# Fitting a minibinder to an exposed strand of a DUF402 protein

An exposed β-strand offers backbone hydrogen bonds that many sequences could satisfy. A binder has to align with it while also accommodating the greasy, polar and charged side chains around it. That was the problem posed by a site on a DUF402 domain-containing protein from *Deinococcus*, approached here with a 72-residue minibinder.

Target sequence: MKRKDGRYLQFFHGVQGMQRVVTLPEGWLVDVTFTHVPEPHAVTVHGVTVPTLAVGARWLTLVPTQGHAALLVILNGETPVFAYADVCAATGLGKDGIPWLDDLYLDVRATLSADWTPGVPEIIDADELDAALHSGEITPEQHGLALATAREVEHQLTHHTFPLLQAIQAFVSPAS

Starting binder: GVEIFMDEENGVAWVKDDVDIWLNIYADEDGNFDEELVREMLREGMELSEEEIDETIEEARRLIREYLERLQ

Predicted starting complex, target first:
Amino acid sequence: MKRKDGRYLQFFHGVQGMQRVVTLPEGWLVDVTFTHVPEPHAVTVHGVTVPTLAVGARWLTLVPTQGHAALLVILNGETPVFAYADVCAATGLGKDGIPWLDDLYLDVRATLSADWTPGVPEIIDADELDAALHSGEITPEQHGLALATAREVEHQLTHHTFPLLQAIQAFVSPAS
Amino acid sequence: GVEIFMDEENGVAWVKDDVDIWLNIYADEDGNFDEELVREMLREGMELSEEEIDETIEEARRLIREYLERLQ
């Protein structure tokens, strides 16, 4: 289990941009725009490749006040392309105003169509979760929580009922 | 006003305004950074005046130089 904080601009070498933290009823939203990306990235999910890190990408990470999943949505310009949920043991807000989470290794990812409909989701990194259990880094209770949370998020993405996805969509495209 | 500080763990200078917008300045091992890009980010993203931008750039250079000197 490792603490990640919401300074997402430092995740990759040489990346520059701007971020803000917005408080929502569901938690803390870290809204990042990239202005310099020396090494762009893309991800392939079920044979579909989408850009994830490039100039003009926008990363919207909602770190919830309750529950065990944080959600990253990536936009290419104004168009959603990717959703990535981190399964976590705990979340919070740092004294510097930057949210943090305690990562439980499992992630759930899916592409997004332009209308915010998720593609087929995929749970990843179960081997890291299992290794953490065997090393004693996490308890059997945390291992079971991570699996249950990932399966719940997978179900919610499949049925387009994931509350954090709906909250990010509403933030980006509020009803007029 | 802006606050400028060095994140020594990651070797990155940060600029934060009073409405909680953050931007980072990434310098190479000689302390050089893309000054034109940073000026554009400060102007467009934080709506700073040219005088405020000049002051921010000079302070960022100072912090980065001091950081690099501590690494030697």

All structures were model-generated, and binding effects were predicted by scoring them, not measured.

At the start, the binder's third strand paired with the target, W22 bonding backbone to backbone with target Q19, and N24 with target G17. Between them, binder L23 rested on target M18, while M41 reached from the binder's first helix to target G17 and T35. Each design was compared with the parent sequence, meaning the best one found up to that point.

## D20G

The loop swap D20G ranked better than the starting binder. The aspartate had only grazed target Q19, R20, V21 and G97, and glycine stayed loosely near all but G97. No new contact explained the gain. Glycine may have eased the turn before the third strand, or removed a charge that contributed little. The swap was carried forward.

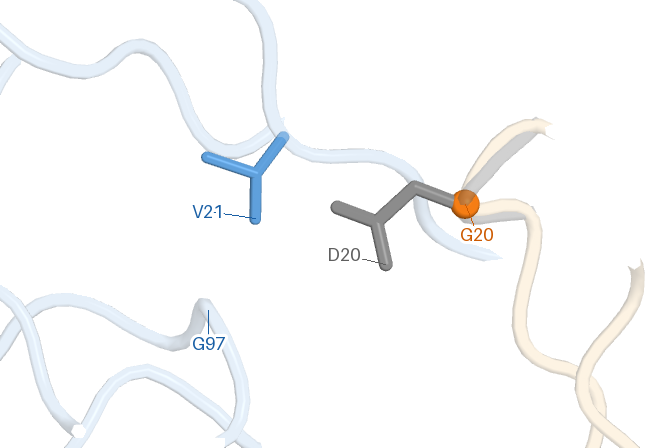
D20G beside target V21 and G97, with the old side chain in gray, the new residue in orange and target residues in blue. These views use one predicted model apiece and draw its polar contacts as dashes; a bond that most other predictions lack is treated as absent in the text.

## W22L

Predicted binding was reduced by W22L, in the third strand. Leucine kept the backbone pairing with target Q19 and leaned against that residue, but gave up tryptophan's contact with target I98. The backbone of binder N24 also lost its hydrogen bond to target Q16. The smaller side chain probably could not reach the hydrophobic I98, and W22 stayed.

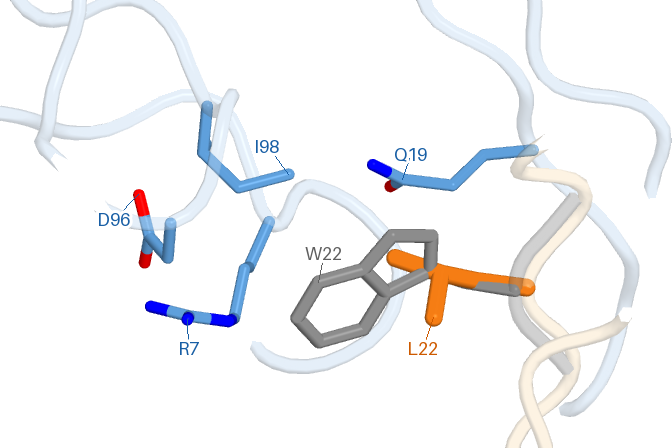
W22L with target R7, Q19, D96 and I98.

## L23M

One position along the strand, L23M was computed to be favorable. Both side chains lay against target M18, but now binder M46 also met M18, and binder M41 touched target Q16. Flexible, unbranched methionine may have let its neighbors settle closer to the target. M23 joined the parent sequence.

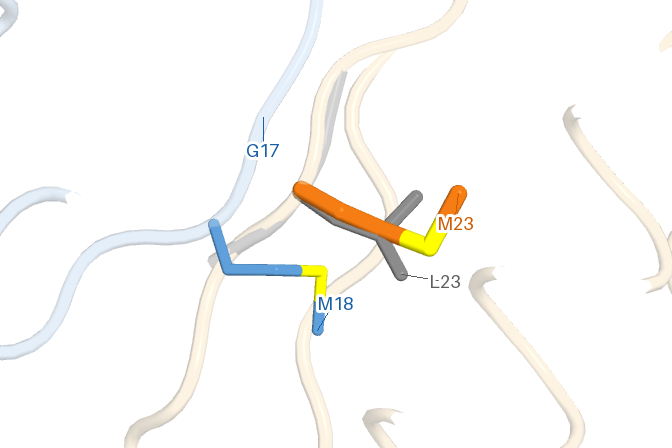
L23M with target G17 and M18.

## W22L again

Repeated with M23 present, W22L ranked worse and was dropped. Leucine again traded contact with target I98 for contact with Q19, leaving the backbone pairing intact. This time no bond was lost at binder N24, which strengthened the inference that the large indole ring itself mattered.

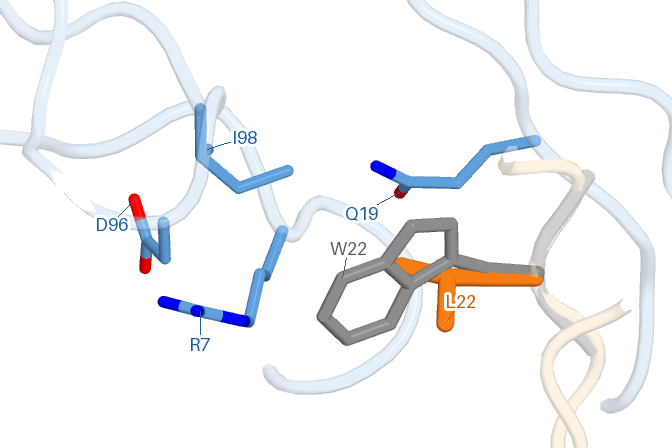
The repeated W22L swap with target R7, Q19, D96 and I98.

## I25L

I25L, also in the third strand, was far inferior by the score. Either residue only brushed target Q16, yet the backbone hydrogen bond from binder N24 to Q16 disappeared. Isoleucine branches at its β-carbon and favors strands more than leucine does, so it may have helped hold this segment in shape. The parent sequence kept I25.

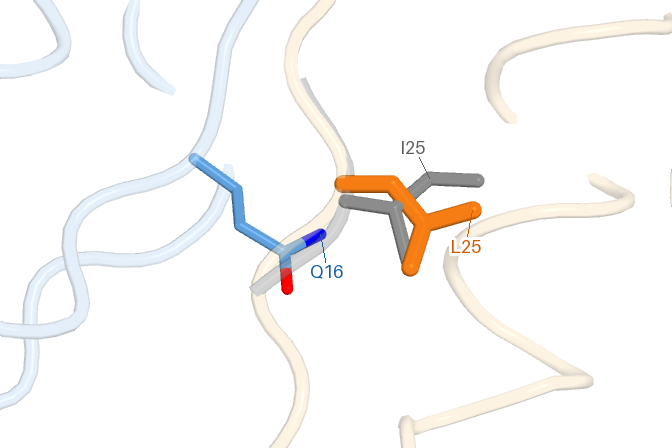
I25L with target Q16.

## I21N/M41L/E44W

The design I21N/M41L/E44W, combining a loop swap with two in the first helix, improved predicted binding and became the parent sequence. Binder I21 had merely skimmed the target, whereas N21 lay against target R20 and hydrogen-bonded to the backbone of V21. L41 retained methionine's contacts with target M18 and T35, but not Q16 and G17. E44 had lacked a stable partner, while W44 covered target M18, R20 and D31 and bonded to R20 through its backbone.

The binder also shifted position. Its G20 backbone gained hydrogen bonds to target Q19 and the backbone of D96, and its W22 reached target Q10. Binder N10 let go of Q10, and binder N24 left target L9. With so much changing together, this design could not assign credit to any one swap.

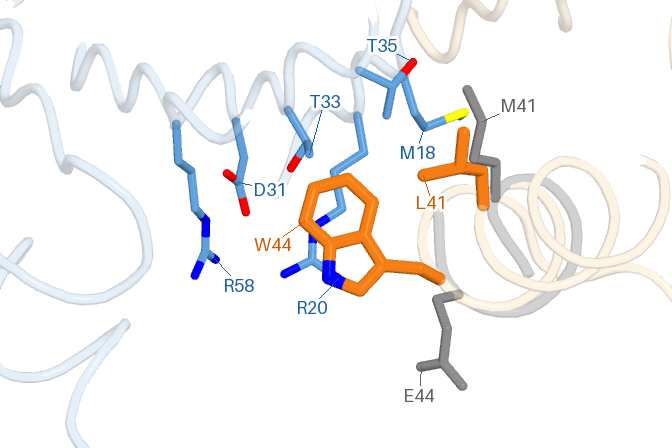
M41L and E44W, with the old binder laid onto the new pose, beside target M18, R20, D31, T33, T35 and R58.

## W44F

Computed binding went down sharply with the helix swap W44F. Phenylalanine held none of tryptophan's contacts with target M18, R20 and D31, and binder L41 lost target T35. An aromatic ring alone was apparently insufficient: the broader indole probably spanned the methionine and arginine in a way that phenyl could not. W44 was retained.

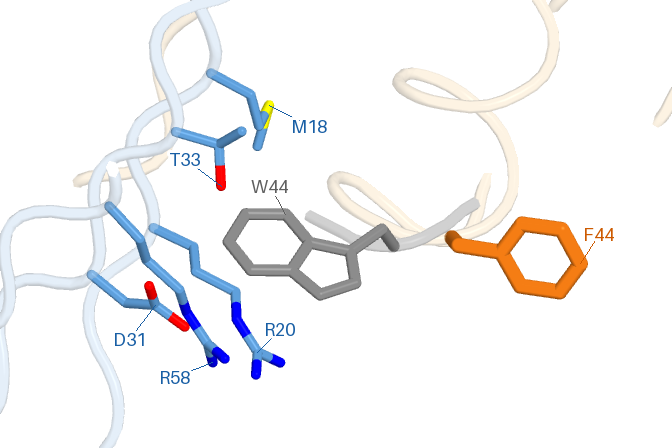
W44F with target M18, R20, D31, T33 and R58.

## N24Y/E29P/W44E

N24Y/E29P/W44E ranked far worse and was discarded. The binder could not be placed reliably, so there were no new contacts to interpret. In the parent sequence, strand residue N24 had bonded to the backbone of target V15 and G17, loop residue E29 had made no lasting contact, and W44 had covered target M18, R20 and D31. Losing tryptophan was a plausible cause given W44F, but a bulky tyrosine or rigid proline could also have contributed.

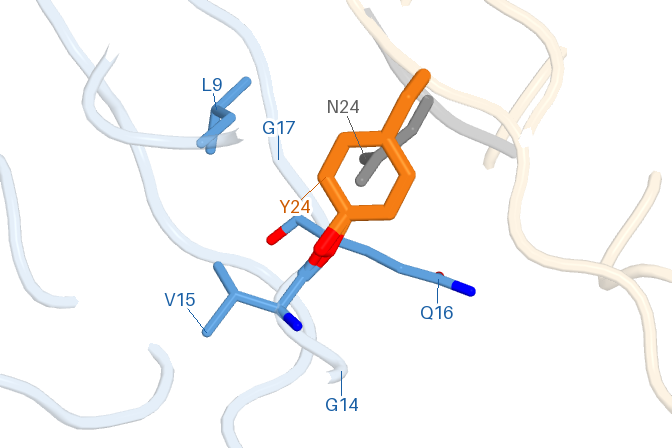
N24Y with target L9, G14, V15, Q16 and G17.

## N24S

With N24S, computed binding went up. Serine preserved asparagine's hydrogen bonds to the backbone of target V15 and G17, along with the strand pairing, but no longer pressed on Q16. Binder N10 gained a hydrogen bond and close contact with target H13, and binder V12 met target G14. Meanwhile, binder Y26 and L41 lost target Q16 and T35, respectively. A shorter polar side chain may have let the binder sit nearer the target's H13–G14 loop. S24 was carried forward.

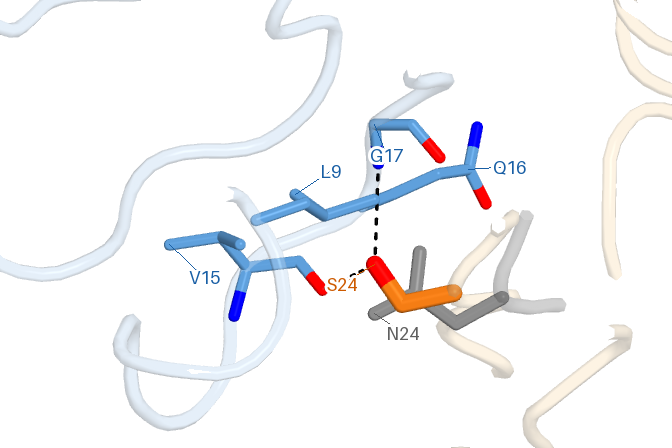
N24S with target L9, V15, Q16 and G17.

## G45A

G45A, in the first helix, was computed to be strongly unfavorable. Glycine had sat just within reach of target M18 and R20. Alanine made firmer contact with M18, but binder M46 lost that same partner, and binder V12 and W22 lost target G14 and I98, respectively. Although alanine usually suits helices, its methyl group seemed to act as a wedge here, and G45 stayed.

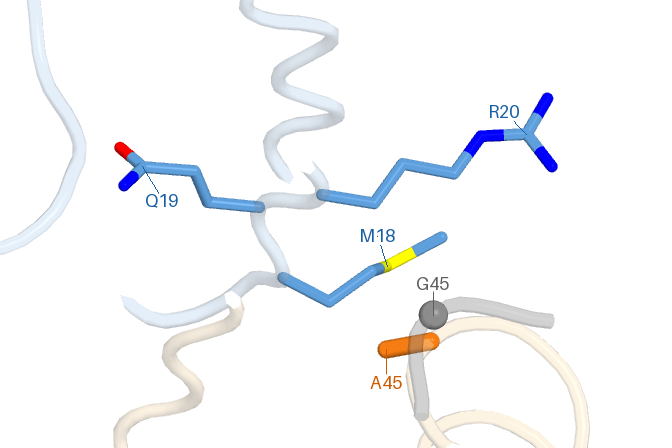
G45A with target M18, Q19 and R20.

## N21E

The loop swap N21E greatly reduced predicted binding and was not kept. Asparagine had rested on target R20 and bonded to the backbone of V21, but glutamate yielded no trustworthy arrangement of the complex. An acid near arginine might have looked attractive, yet this one was longer than asparagine and lacked its side-chain hydrogen-bond donor. Either difference could have mattered.

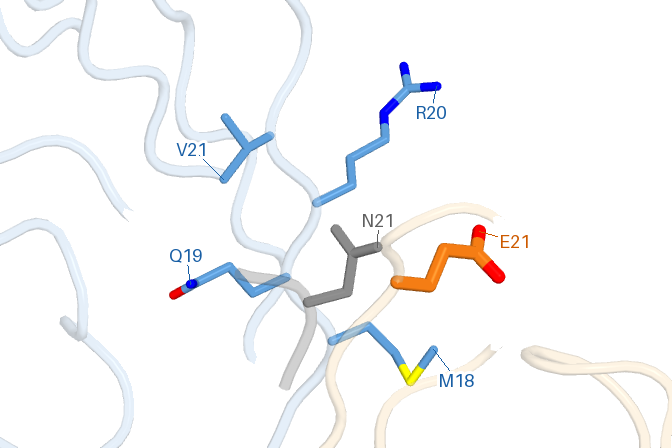
N21E with target M18, Q19, R20 and V21.

## N21D

N21D also ranked far worse than the parent sequence. Again the binder's placement was too uncertain to show what became of the contacts with target R20 and V21. Because aspartate nearly matches asparagine in size, length alone could not explain both results. The added charge or the missing amide donor was a likelier cause, and N21 remained.

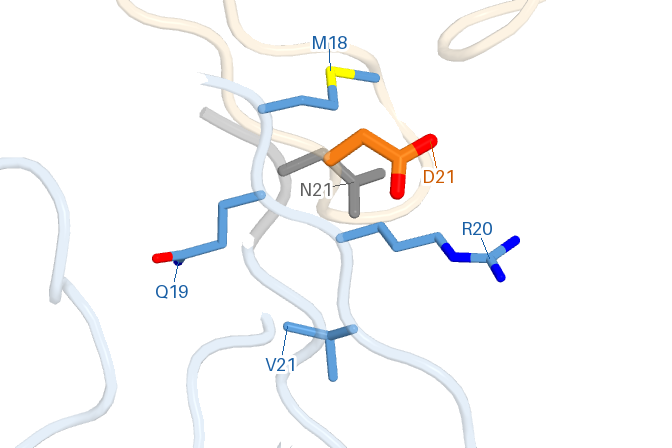
N21D with target M18, Q19, R20 and V21.

## V12T

Predicted binding was essentially unchanged by V12T, in the second strand. Threonine touched target G14 just as valine had. Their similar branched shapes suggested that this contact depended more on fit than on polarity. The parent sequence kept V12.

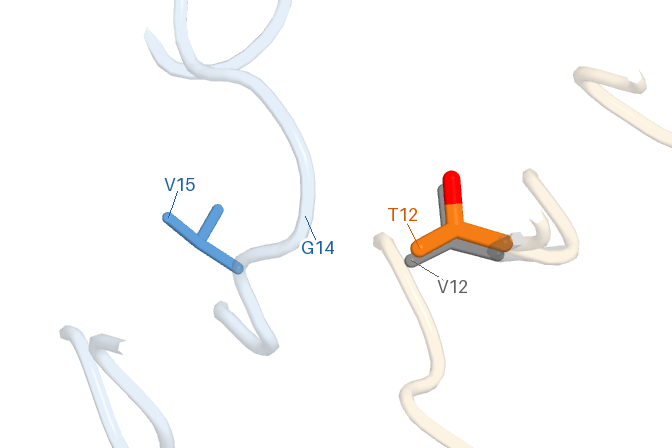
V12T with target G14 and V15.

## L41Y

By the score, the helix swap L41Y was markedly inferior. Tyrosine maintained leucine's contact with target M18 and added a hydrogen bond to the backbone of Q19, while binder Y26 regained target Q16. However, binder N10 and V12 no longer nestled against target H13 and G14, and binder S24 lost its bond to target V15. The larger ring may have won its new bond by displacing the binder elsewhere. L41 stayed.

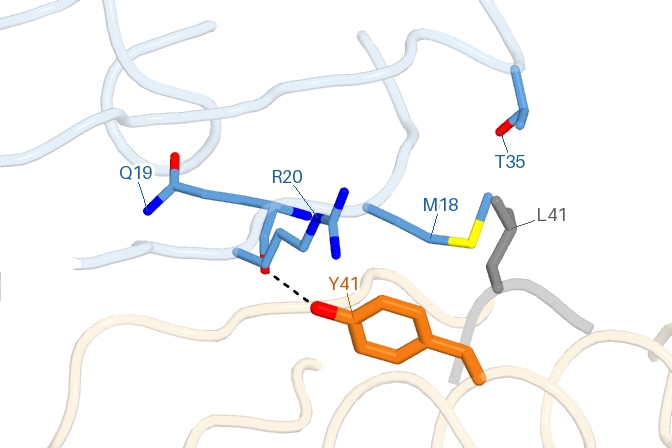
L41Y with target M18, Q19, R20 and T35.

## G20F

Computed binding went down steeply with the loop swap G20F. Phenylalanine lay against target D96 and G97, but glycine's backbone hydrogen bonds to target Q19 and D96 were gone. Binder N21 and L41 gained target M18 and T35, respectively, while binder W22 lost target I98. Together with D20G, this suggested that the turn worked best without a side chain, and G20 was retained.

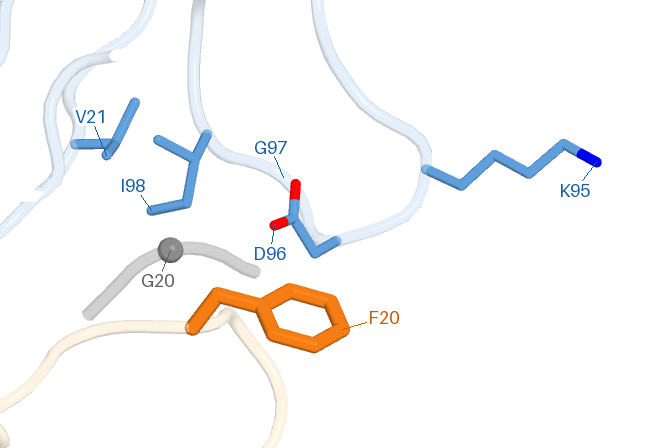
G20F with target V21, K95, D96, G97 and I98.

## D20G/I21N/L23M/N24S/M41L/E44W

The best design overall carried D20G/I21N/L23M/N24S/M41L/E44W. It ranked far better than the starting binder, and its interface was predicted with confidence.

Its sequence: GVEIFMDEENGVAWVKDDVGNWMSIYADEDGNFDEELVRELLRWGMELSEEEIDETIEEARRLIREYLERLQ

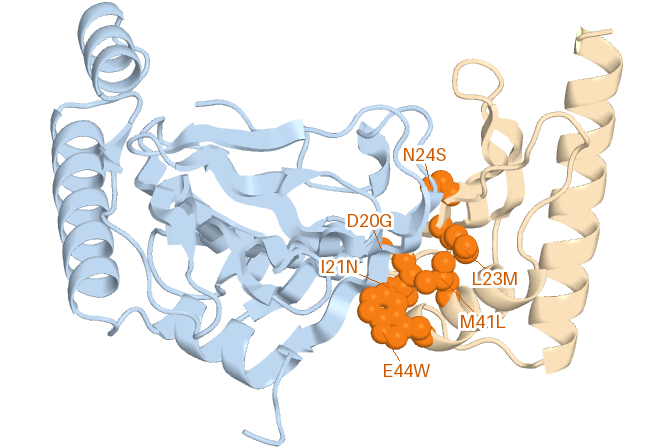
The whole final complex, with the target in pale blue, the binder in pale orange and side chains that differ from the start as orange spheres.

## What this target wanted from a binder

The predictions favored a binder strand paired with target G17 and Q19 through positions 24 and 22. Along it, they preferred tryptophan at 22, reaching target Q10 and I98, flexible methionine at 23, a small hydrogen-bonding serine at 24 and β-branched isoleucine at 25. The preceding loop did best with glycine at 20 and a neutral amide at 21, bonding to the backbone of target D96 and V21, respectively.

Target M18 formed the hydrophobic center of the modelled interface, surrounded by binder M23, L41, W44 and M46, with the tryptophan extending to target R20 and D31. Near target G14, binder position 12 accepted either valine or threonine.

The predictions disfavored smaller replacements for either of those tryptophans, acids at 21, leucine at 25, and added bulk at 20, 41 or 45. Each of those bulkier residues made a new local contact, but at the expense of contacts elsewhere and of predicted binding overall.